Engineer: The target is an archease domain-containing protein from Methanocorpusculaceae: MVFEELEHTADIRMRISAPDLSSLFSESGFALAKILYGAYPLEPSTDSFPIHAEGKDREELIVNFLSELLFLTETEYLIPQKFTLSVGDSVSGTVEGVLFDREKHAGGTGVKGISYSGLSLTRTKTGYELIIIFDI

The starting nanobody, numbered sequentially along its chain, is: QVKLEESGGGLVQAGRSLRLSCAASEHTDSSYVMGWFRQAPGKERESVAVINADGDRTSYADSVKGRFTISRDNAKKTLYLQMNSLKPEDTAVYYCAAKDGGVPYFSSWGQGTQVTVSS

Structure prediction before any mutation:
């Protein structure tokens, strides 16, 4: 191929590191929230929601978890402040936070979905590393 | 802004079914979260059902779970609400809504379609 149109989307690729899977999933949730809402302050939580996801492997599990979180933010207007997660064959727990208020919170960038393209979740000497793309 | 137009409302006897449709404009070709809302006379507008962009995740109000089904056909840019086992309490104006442009709130709304359920 001599010529090809360059992709001009502003999809967001992130590296996320954590010492354990529970923390990795939590940090990934905060990464998604930062895209959705921009830099937002930590505040005392006013609401708590259950969250659960299944997956055949850890890659599917993180994508499904983030997809559930995305949908939760879309239905409940949640700005996450705290995750309490148990991660094994599935992920279960709660996300606590505040509800988006147009008078108090700036918006960020809409996320259409979580990409499998280039997805990598690996063990490291100090924990885990996730490379992931958010479709915008 | 996506333009939304509801159809399929009307008068129906309790216990029967009705299907609402919502056509999204051809001029905005973004996938977005969509939902059905309703407002009965003298009450606040409430969420009925929400569906994500891909159509594989849904959420329902407790009062309609098991009776209503939200679905979407992205090729036709159409959102549906199948309403089974209708009750007089379901009488309301039903609105189609979308999170246009990826904002964290429903920014685009249809004009609404009246559903009246007689006993």
């Amino acid at each position: 191929m001599v010529f090809e149109e360059l992709e001009h989307t502003a999809d967001i690729r992130m590296r996320i590191s954590a010492p354990d899977l529970s923390s990795l999933f939590s940090e990934s949730g905060f990464a998604l929230a930062k895209i959705l809402y921009g830099a937002y302050p930590l505040e005392p939580s006013t609401d708590s929601f259950p969250i659960h996801a299944e997956g055949k492997d850890r890659e599917e599990l993180i994508v499904n978890f983030l997809s559930e979180l995305l949908f939760l933010t879309e239905t409940e207007y949640l700005i996450p402040q705290k995750f309490t997660l148990s991660v094994g064959d599935s992920v279960s727990g709660t996300v606590e936070g505040v509800l988006f208020d147009r008078e108090k919170h700036a918006g960020g960038t809409g996320v259409k979905g979580i990409s499998y393209s280039g997805l990598s979740l690996t063990r490291t000497k100090t924990g885990y590393e996730l490379i992931i793309i958010f479709d915008i | 802004q996506v333009k939304l137009e509801e159809s399929g409302g009307g008068l129906v006897q309790a216990g029967r079914s009705l299907r609402l449709s919502c056509a999204a404009s051809e001029h905005t070709d973004s996938s977005y979260v969509m939902g059905w809302f309703r407002q009965a006379p003298g009450k606040e507008r409430e969420s009925v059902a929400v569906i994500n962009a891909d159509g594989d995740r849904t959420s329902y109000a407790d009062s309609v779970k098991g009776r209503f089904t939200i679905s979407r056909d992205n090729a036709k840019k159409t959102l549906y609400l199948q309403m089974n086992s209708l009750k007089p309490e379901d009488t309301a104006v039903y609105y189609c809504a979308a999170k246009d442009g990826g904002v964290p709130y429903f920014s685009s709304w249809g004009q609404g379609t009246q559903v009246t359920v007689s006993s």

Analyst: All structures and outcomes here are computed from predicted binding interfaces rather than measured.

Engineer: What happens with S31I and V33I, both in the binder's CDR1?

Analyst: Predicted affinity increases, and this candidate becomes the working design. Val33 rests against target Glu74, while the longer Ile33 also reaches target Phe71. Position 31 has no stable contact before or after, but binder Tyr32 now settles against target Gly110, Val111 and Lys112. The added packing may explain the gain, though neither substitution can be credited alone.

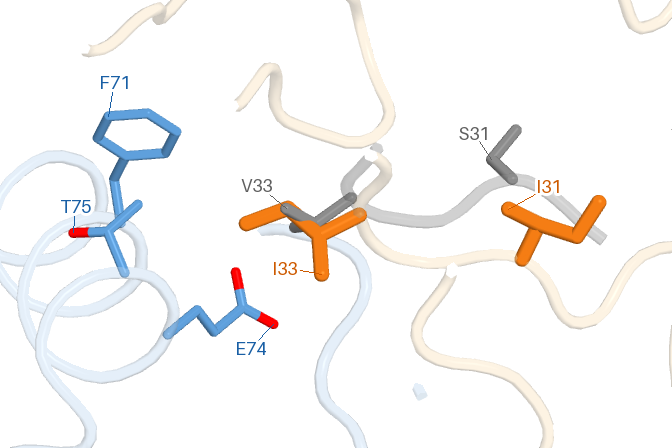
V33I and S31I with target Phe71, Glu74 and Thr75, showing old side chains in gray, new ones in orange and target residues in blue. Each close-up shows one of several predicted models, with close polar atoms joined by dashes; the text goes by what most predictions agree on, which may be fewer bonds.

Engineer: What about S59W in CDR2 with G102H in CDR3?

Analyst: The predicted effect is strongly negative. In the working design, Ser59 lies against target Phe71, and Gly102 grazes the target loop from Gly108 to Gly110. The candidate has no reliable pose. Large rings may not fit where these small residues sit, but either substitution could be responsible.

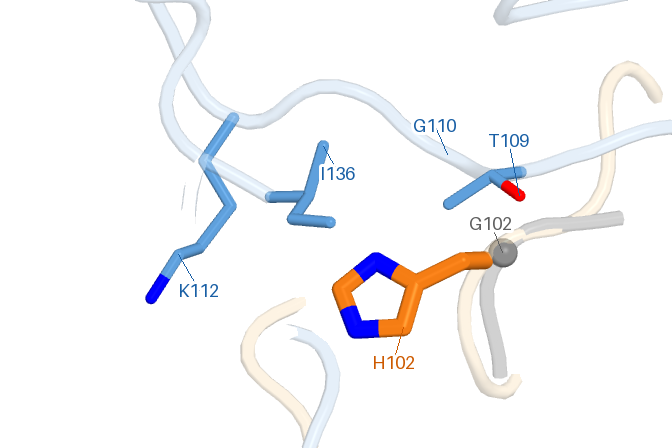
G102H with target Thr109, Gly110, Lys112 and Ile136.

Engineer: How does Y32L in CDR1 fare?

Analyst: Predicted affinity decreases. Binder Tyr32 covers target Gly110, Val111 and Lys112, whereas leucine keeps the outer two and loses Val111. It is still hydrophobic, but probably cannot span this stretch as the flat aromatic ring does.

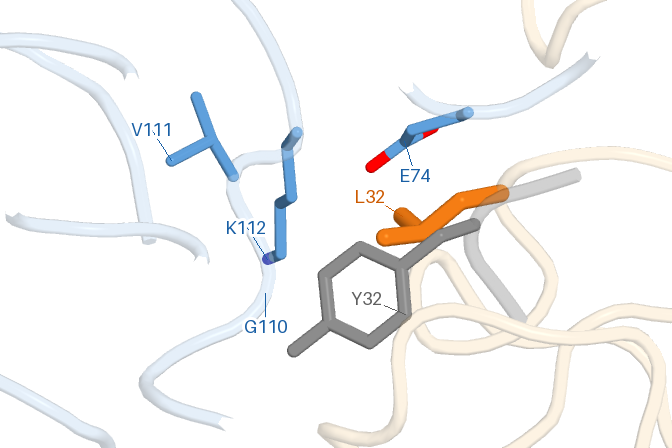
Y32L with target Glu74, Gly110, Val111 and Lys112.

Engineer: And R57E in CDR2 together with F106L in CDR3?

Analyst: Predicted affinity decreases sharply. Binder Arg57 lies along Ser67, Glu68 and Phe71 of a target helix and forms a salt bridge with Glu68, while binder Phe106 only brushes target Tyr77. The candidate cannot be placed with confidence. Glutamate would bring a negative charge toward Glu68, so repulsion is plausible, although F106L may contribute.

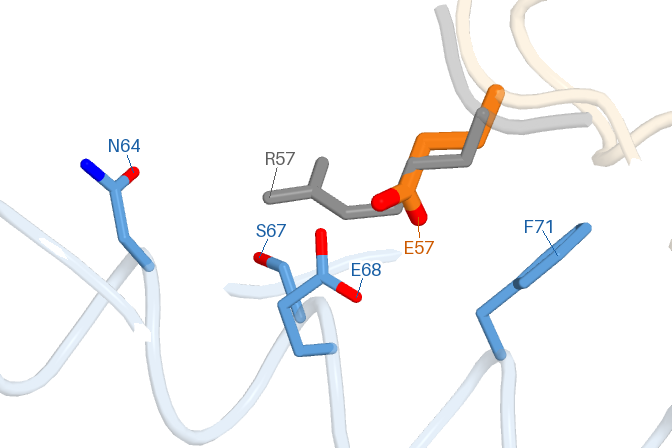
R57E with target Asn64, Ser67, Glu68 and Phe71.

Engineer: What do A53M in CDR2 and Y105H in CDR3 do?

Analyst: Their predicted effect is negative. Met53 presses against target Lys112, which alanine hardly reaches, and binder Lys99 gains a salt bridge with target Glu74. However, Tyr105's packing against target Phe100 and Arg102 is lost, and His105 merely skims target Tyr77. Losing the larger ring's contacts may outweigh both gains.

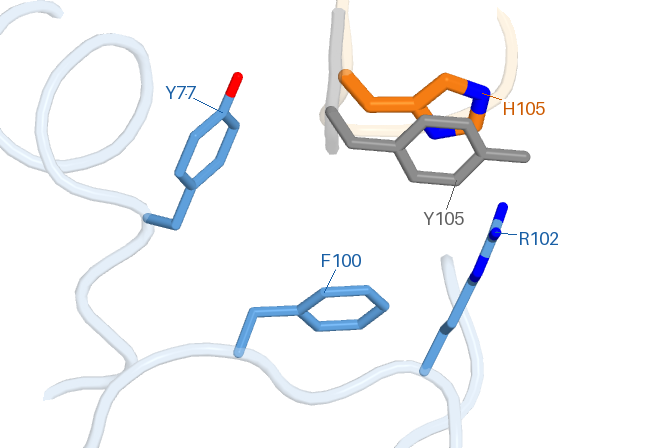
Y105H with target Tyr77, Phe100 and Arg102.

Engineer: What is the outcome for Y32Q?

Analyst: There is a large decrease in predicted affinity. Tyrosine's contacts with target Gly110, Val111 and Lys112 give way to an uncertain pose. Glutamine is flexible and polar, and presumably offers a poorer packing surface than either tyrosine or leucine.

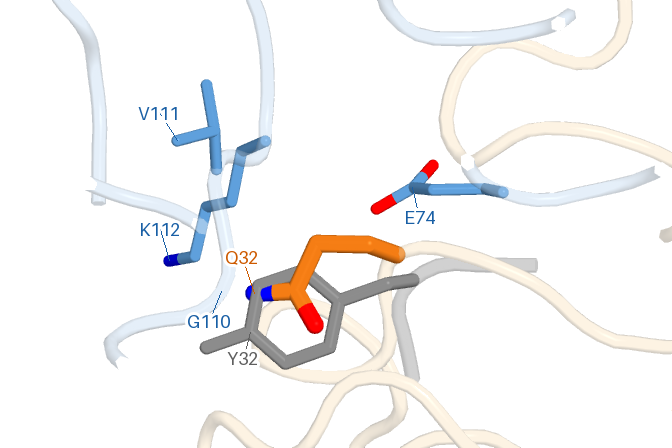
Y32Q with target Glu74, Gly110, Val111 and Lys112.

Engineer: Suppose CDR1 takes both D29Y and Y32E?

Analyst: The predicted effect is very negative. Binder Asp29 makes only glancing contact with target Lys112, next to the patch under binder Tyr32, and no dependable pose emerges once both change. Glutamate might in principle attract that lysine, but neither its charge nor a new ring at position 29 appears to make up for the original arrangement.

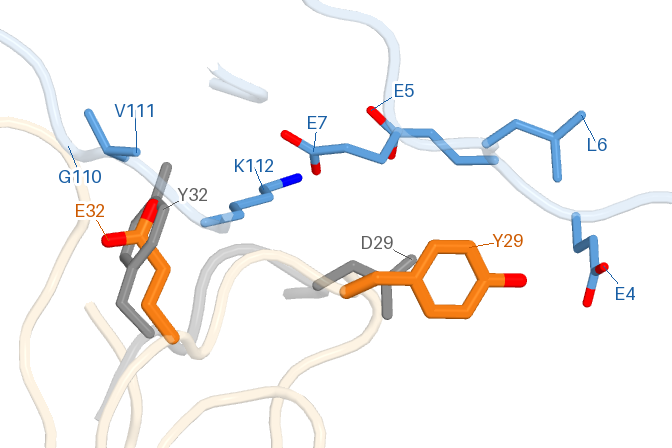
Y32E and D29Y with target Glu4 through Glu7 and Gly110 through Lys112.

Engineer: How does R57I compare with the working design?

Analyst: Predicted affinity decreases. Isoleucine still meets target Ser67, Glu68 and Phe71, but it cannot form arginine's salt bridge. Binder Ile33 also loses its contact with target Glu74. Since position 57 keeps its packing partners, the result suggests that the charge pairing matters in its own right.

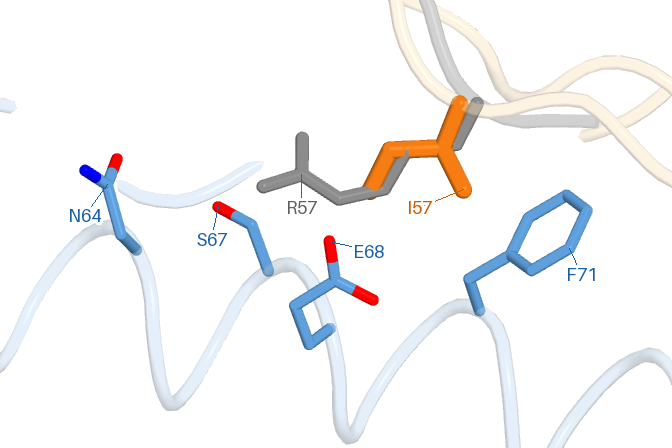
R57I with target Asn64, Ser67, Glu68 and Phe71.

Engineer: What does Y32D give?

Analyst: It gives a steep decrease in predicted affinity, with no trustworthy pose. Aspartate is short and charged, so it probably cannot replace tyrosine's broad contact with target Gly110 through Lys112. It is also costly to remove from water, a cost the nearby lysine may not repay.

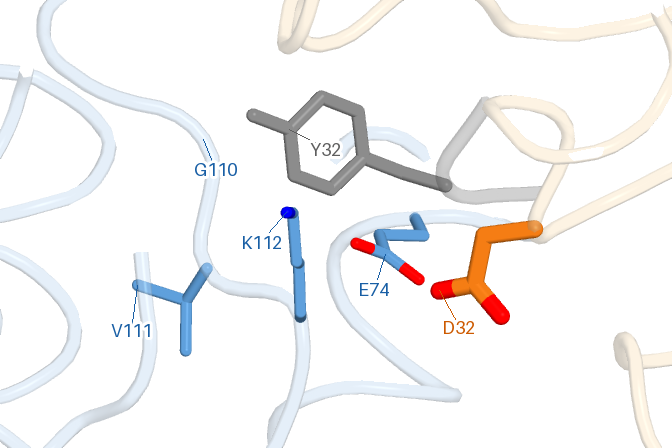
Y32D with target Glu74, Gly110, Val111 and Lys112.

Engineer: And the CDR2 pair A53P and R57Y?

Analyst: The predicted effect is strongly negative. Binder Ala53 sits at the edge of target Lys112 and Arg57 pairs with target Glu68, but the candidate's own contacts are uncertain. Tyrosine lacks the charge for that salt bridge, and proline could distort the loop by restricting its backbone. Their effects cannot be separated here.

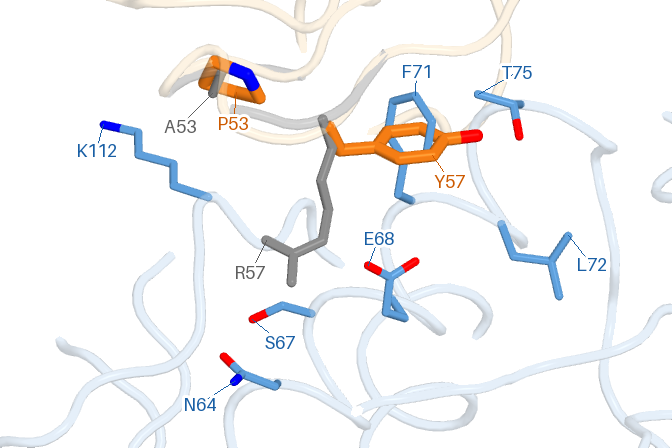
R57Y and A53P laid onto the working design's pose, with target residues including Ser67, Glu68, Phe71 and Lys112.

Engineer: What happens with K99V in CDR3?

Analyst: Predicted affinity decreases greatly. Binder Lys99 leans on target Glu74 and donates a hydrogen bond to its backbone. With valine, the prediction finds no convincing placement. Its short side chain has neither lysine's reach nor a hydrogen bond donor, which likely removes an anchor on the helix.

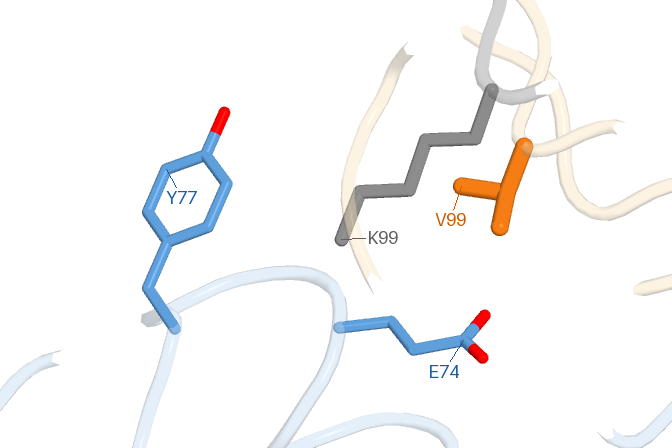
K99V with target Glu74 and Tyr77.

Engineer: How about K99W combined with V50M in CDR2?

Analyst: The predicted effect is negative. Trp99 keeps contact with target Glu74 and reaches target Gly110, but the backbone hydrogen bond is gone. Val50 touches target Phe71 and Thr75, while Met50 retains only Thr75. Binder Val103 picks up target Phe100. Tryptophan's bulk may preserve packing that valine at 99 cannot, yet the new contacts apparently fall short of replacing those lost.

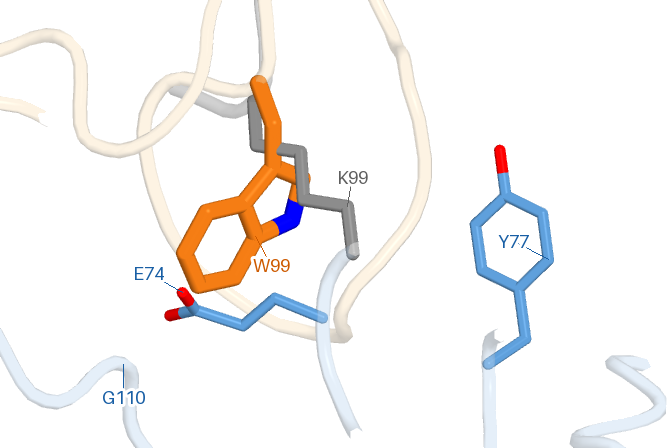
K99W with target Glu74, Tyr77 and Gly110.

Engineer: What about N52M in CDR2 with Y105F in CDR3?

Analyst: Predicted affinity decreases sharply. In the working design, Asn52 sits against target Phe71 and Tyr105 against target Phe100 and Arg102. The candidate yields no reliable pose to compare. Both substitutions remove a polar group, an amide and a hydroxyl respectively, but the contacts do not explain so large a loss.

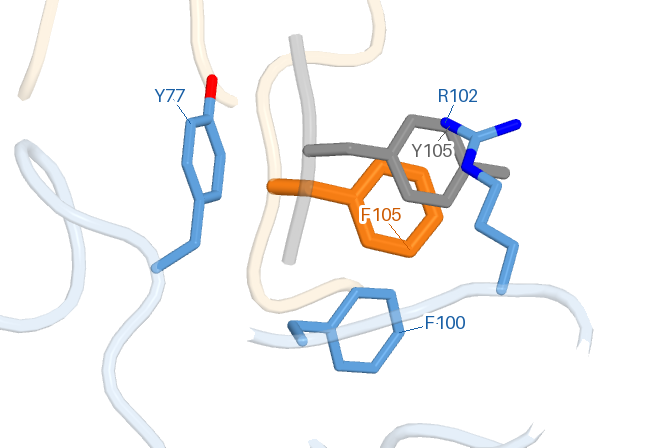
Y105F with target Tyr77, Phe100 and Arg102.

Engineer: And N52F by itself?

Analyst: Its predicted effect is strongly negative. Asparagine's contact with target Phe71 might suggest room for aromatic stacking, but with phenylalanine the binder's placement becomes uncertain. The site may need a compact or polar residue, which would also fit the candidate containing N52M.

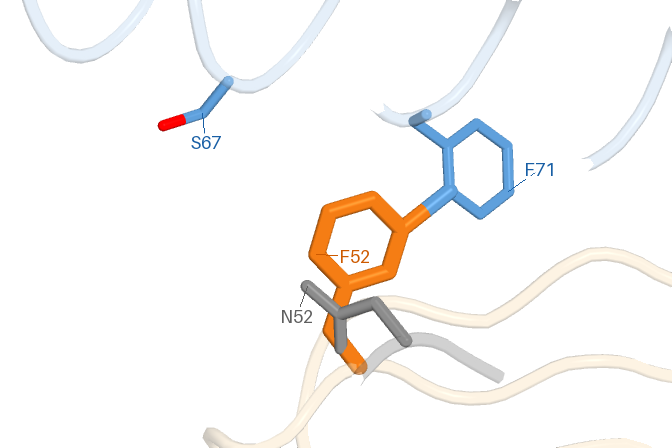
N52F with target Ser67 and Phe71.

Engineer: How does R57S turn out?

Analyst: Predicted affinity decreases by a wide margin, and the pose is unresolved. Serine cannot form arginine's salt bridge with target Glu68 and is probably too short to cover target Ser67 and Phe71. Isoleucine keeps that packing and suffers less, so arginine seems to contribute through both its length and its charge.

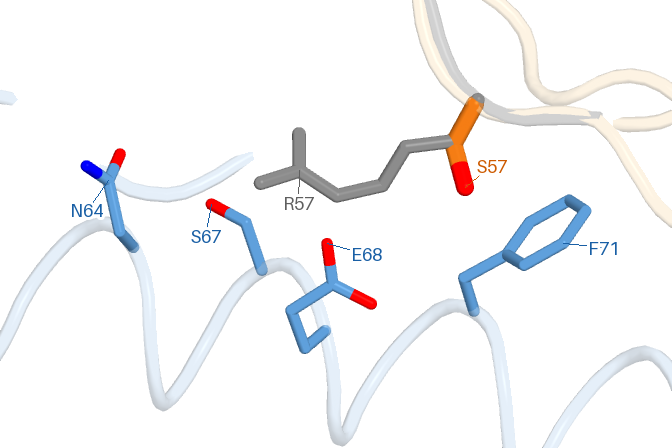
R57S laid onto the working design's pose, with target Asn64, Ser67, Glu68 and Phe71.

Engineer: What does I33A in CDR1 do?

Analyst: Predicted affinity increases greatly, and this candidate becomes the working design. Ile33 touches target Phe71 and Glu74, while Ala33 keeps only Glu74, so the contacts at this position do not explain the gain. One possibility is that the smaller side chain lets neighboring loops sit closer. In keeping with that, binder Ala53 now rests on target Lys112, and binder Asp29 makes a backbone hydrogen bond to the same lysine.

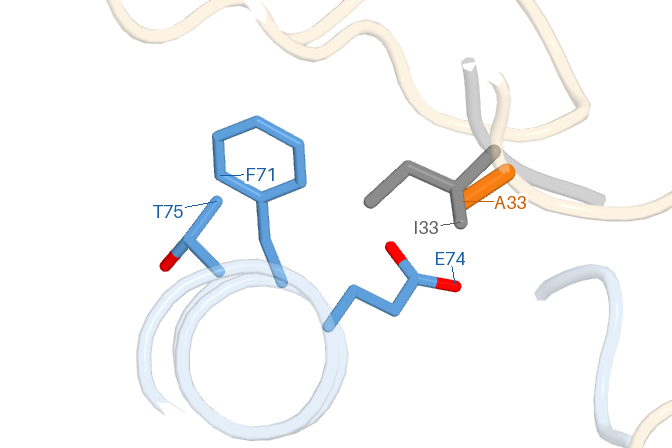
I33A with target Phe71, Glu74 and Thr75.

Engineer: On that working design, what is the effect of F106Q?

Analyst: The predicted effect is very negative. Binder Phe106 now lies against target Tyr77, and replacing it with glutamine leaves no credible pose. A polar amide is probably a poor replacement in this contact between two aromatic residues.

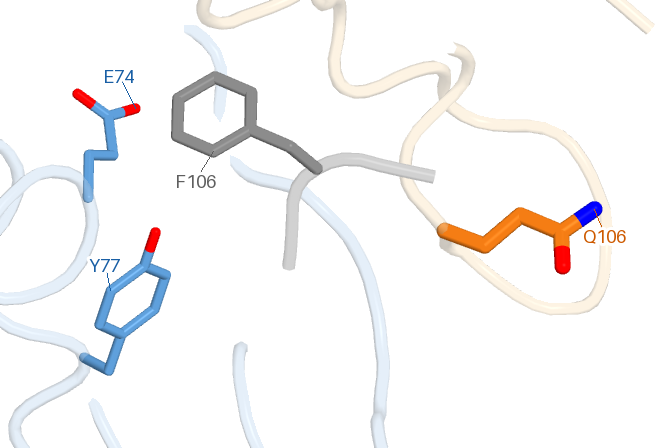
F106Q laid onto the working design's pose, with target Glu74 and Tyr77.

Engineer: And Y32A with F106W?

Analyst: Predicted affinity decreases steeply, and the binder cannot be positioned reliably. Alanine removes the ring that covers target Gly110, Val111 and Lys112, while tryptophan enlarges the one facing target Tyr77. The other substitutions at position 32 make Y32A a likely contributor, so this says little about tryptophan alone.

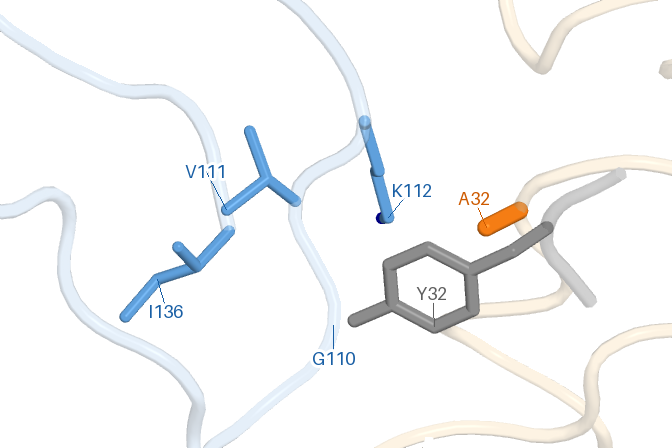
Y32A with target Gly110, Val111, Lys112 and Ile136.

Engineer: Which design is best overall?

Analyst: It is the I33A candidate, which differs from the start by S31I and V33A. Its predicted affinity is far higher than the starting nanobody's, and its interface is modelled with confidence. Its sequence is: QVKLEESGGGLVQAGRSLRLSCAASEHTDSIYAMGWFRQAPGKERESVAVINADGDRTSYADSVKGRFTISRDNAKKTLYLQMNSLKPEDTAVYYCAAKDGGVPYFSSWGQGTQVTVSS

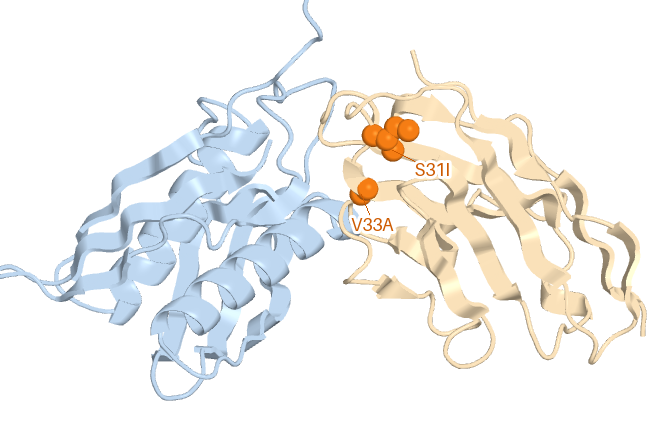
The whole final complex, with the target in pale blue, the binder in pale orange and the side chains from S31I and V33A as orange spheres.

Engineer: What does this target want from a binder?

Analyst: The predictions favor a binder that holds three patches. On the target helix, compact binder residues Val50, Asn52 and Ser59 gather around target Phe71. Two long, positive side chains accompany them: Arg57 pairs with target Glu68, and Lys99 hydrogen bonds to the backbone of target Glu74. Alanine is favored over isoleucine at binder position 33, even though it touches less of the target.

Over target Gly110 to Lys112, the predictions favor the broad ring of binder Tyr32, supported by Asp29 and Ala53. Leucine is a partial replacement, and glutamine or aspartate is much poorer. Binder Ile31 is carried along, but its own value is unknown.

At the third patch, they favor rings in CDR3: Pro104 against target Tyr37, Phe100 and Gly107, Tyr105 against target Phe100 and Arg102, and Phe106 against target Tyr77. The case for Pro104 rests on contacts alone, and Tyr105 changes only in pairs.

The predictions argue against removing the rings at binder positions 32 and 106, giving up the long positive side chains at 57 and 99, or adding bulk around target Phe71.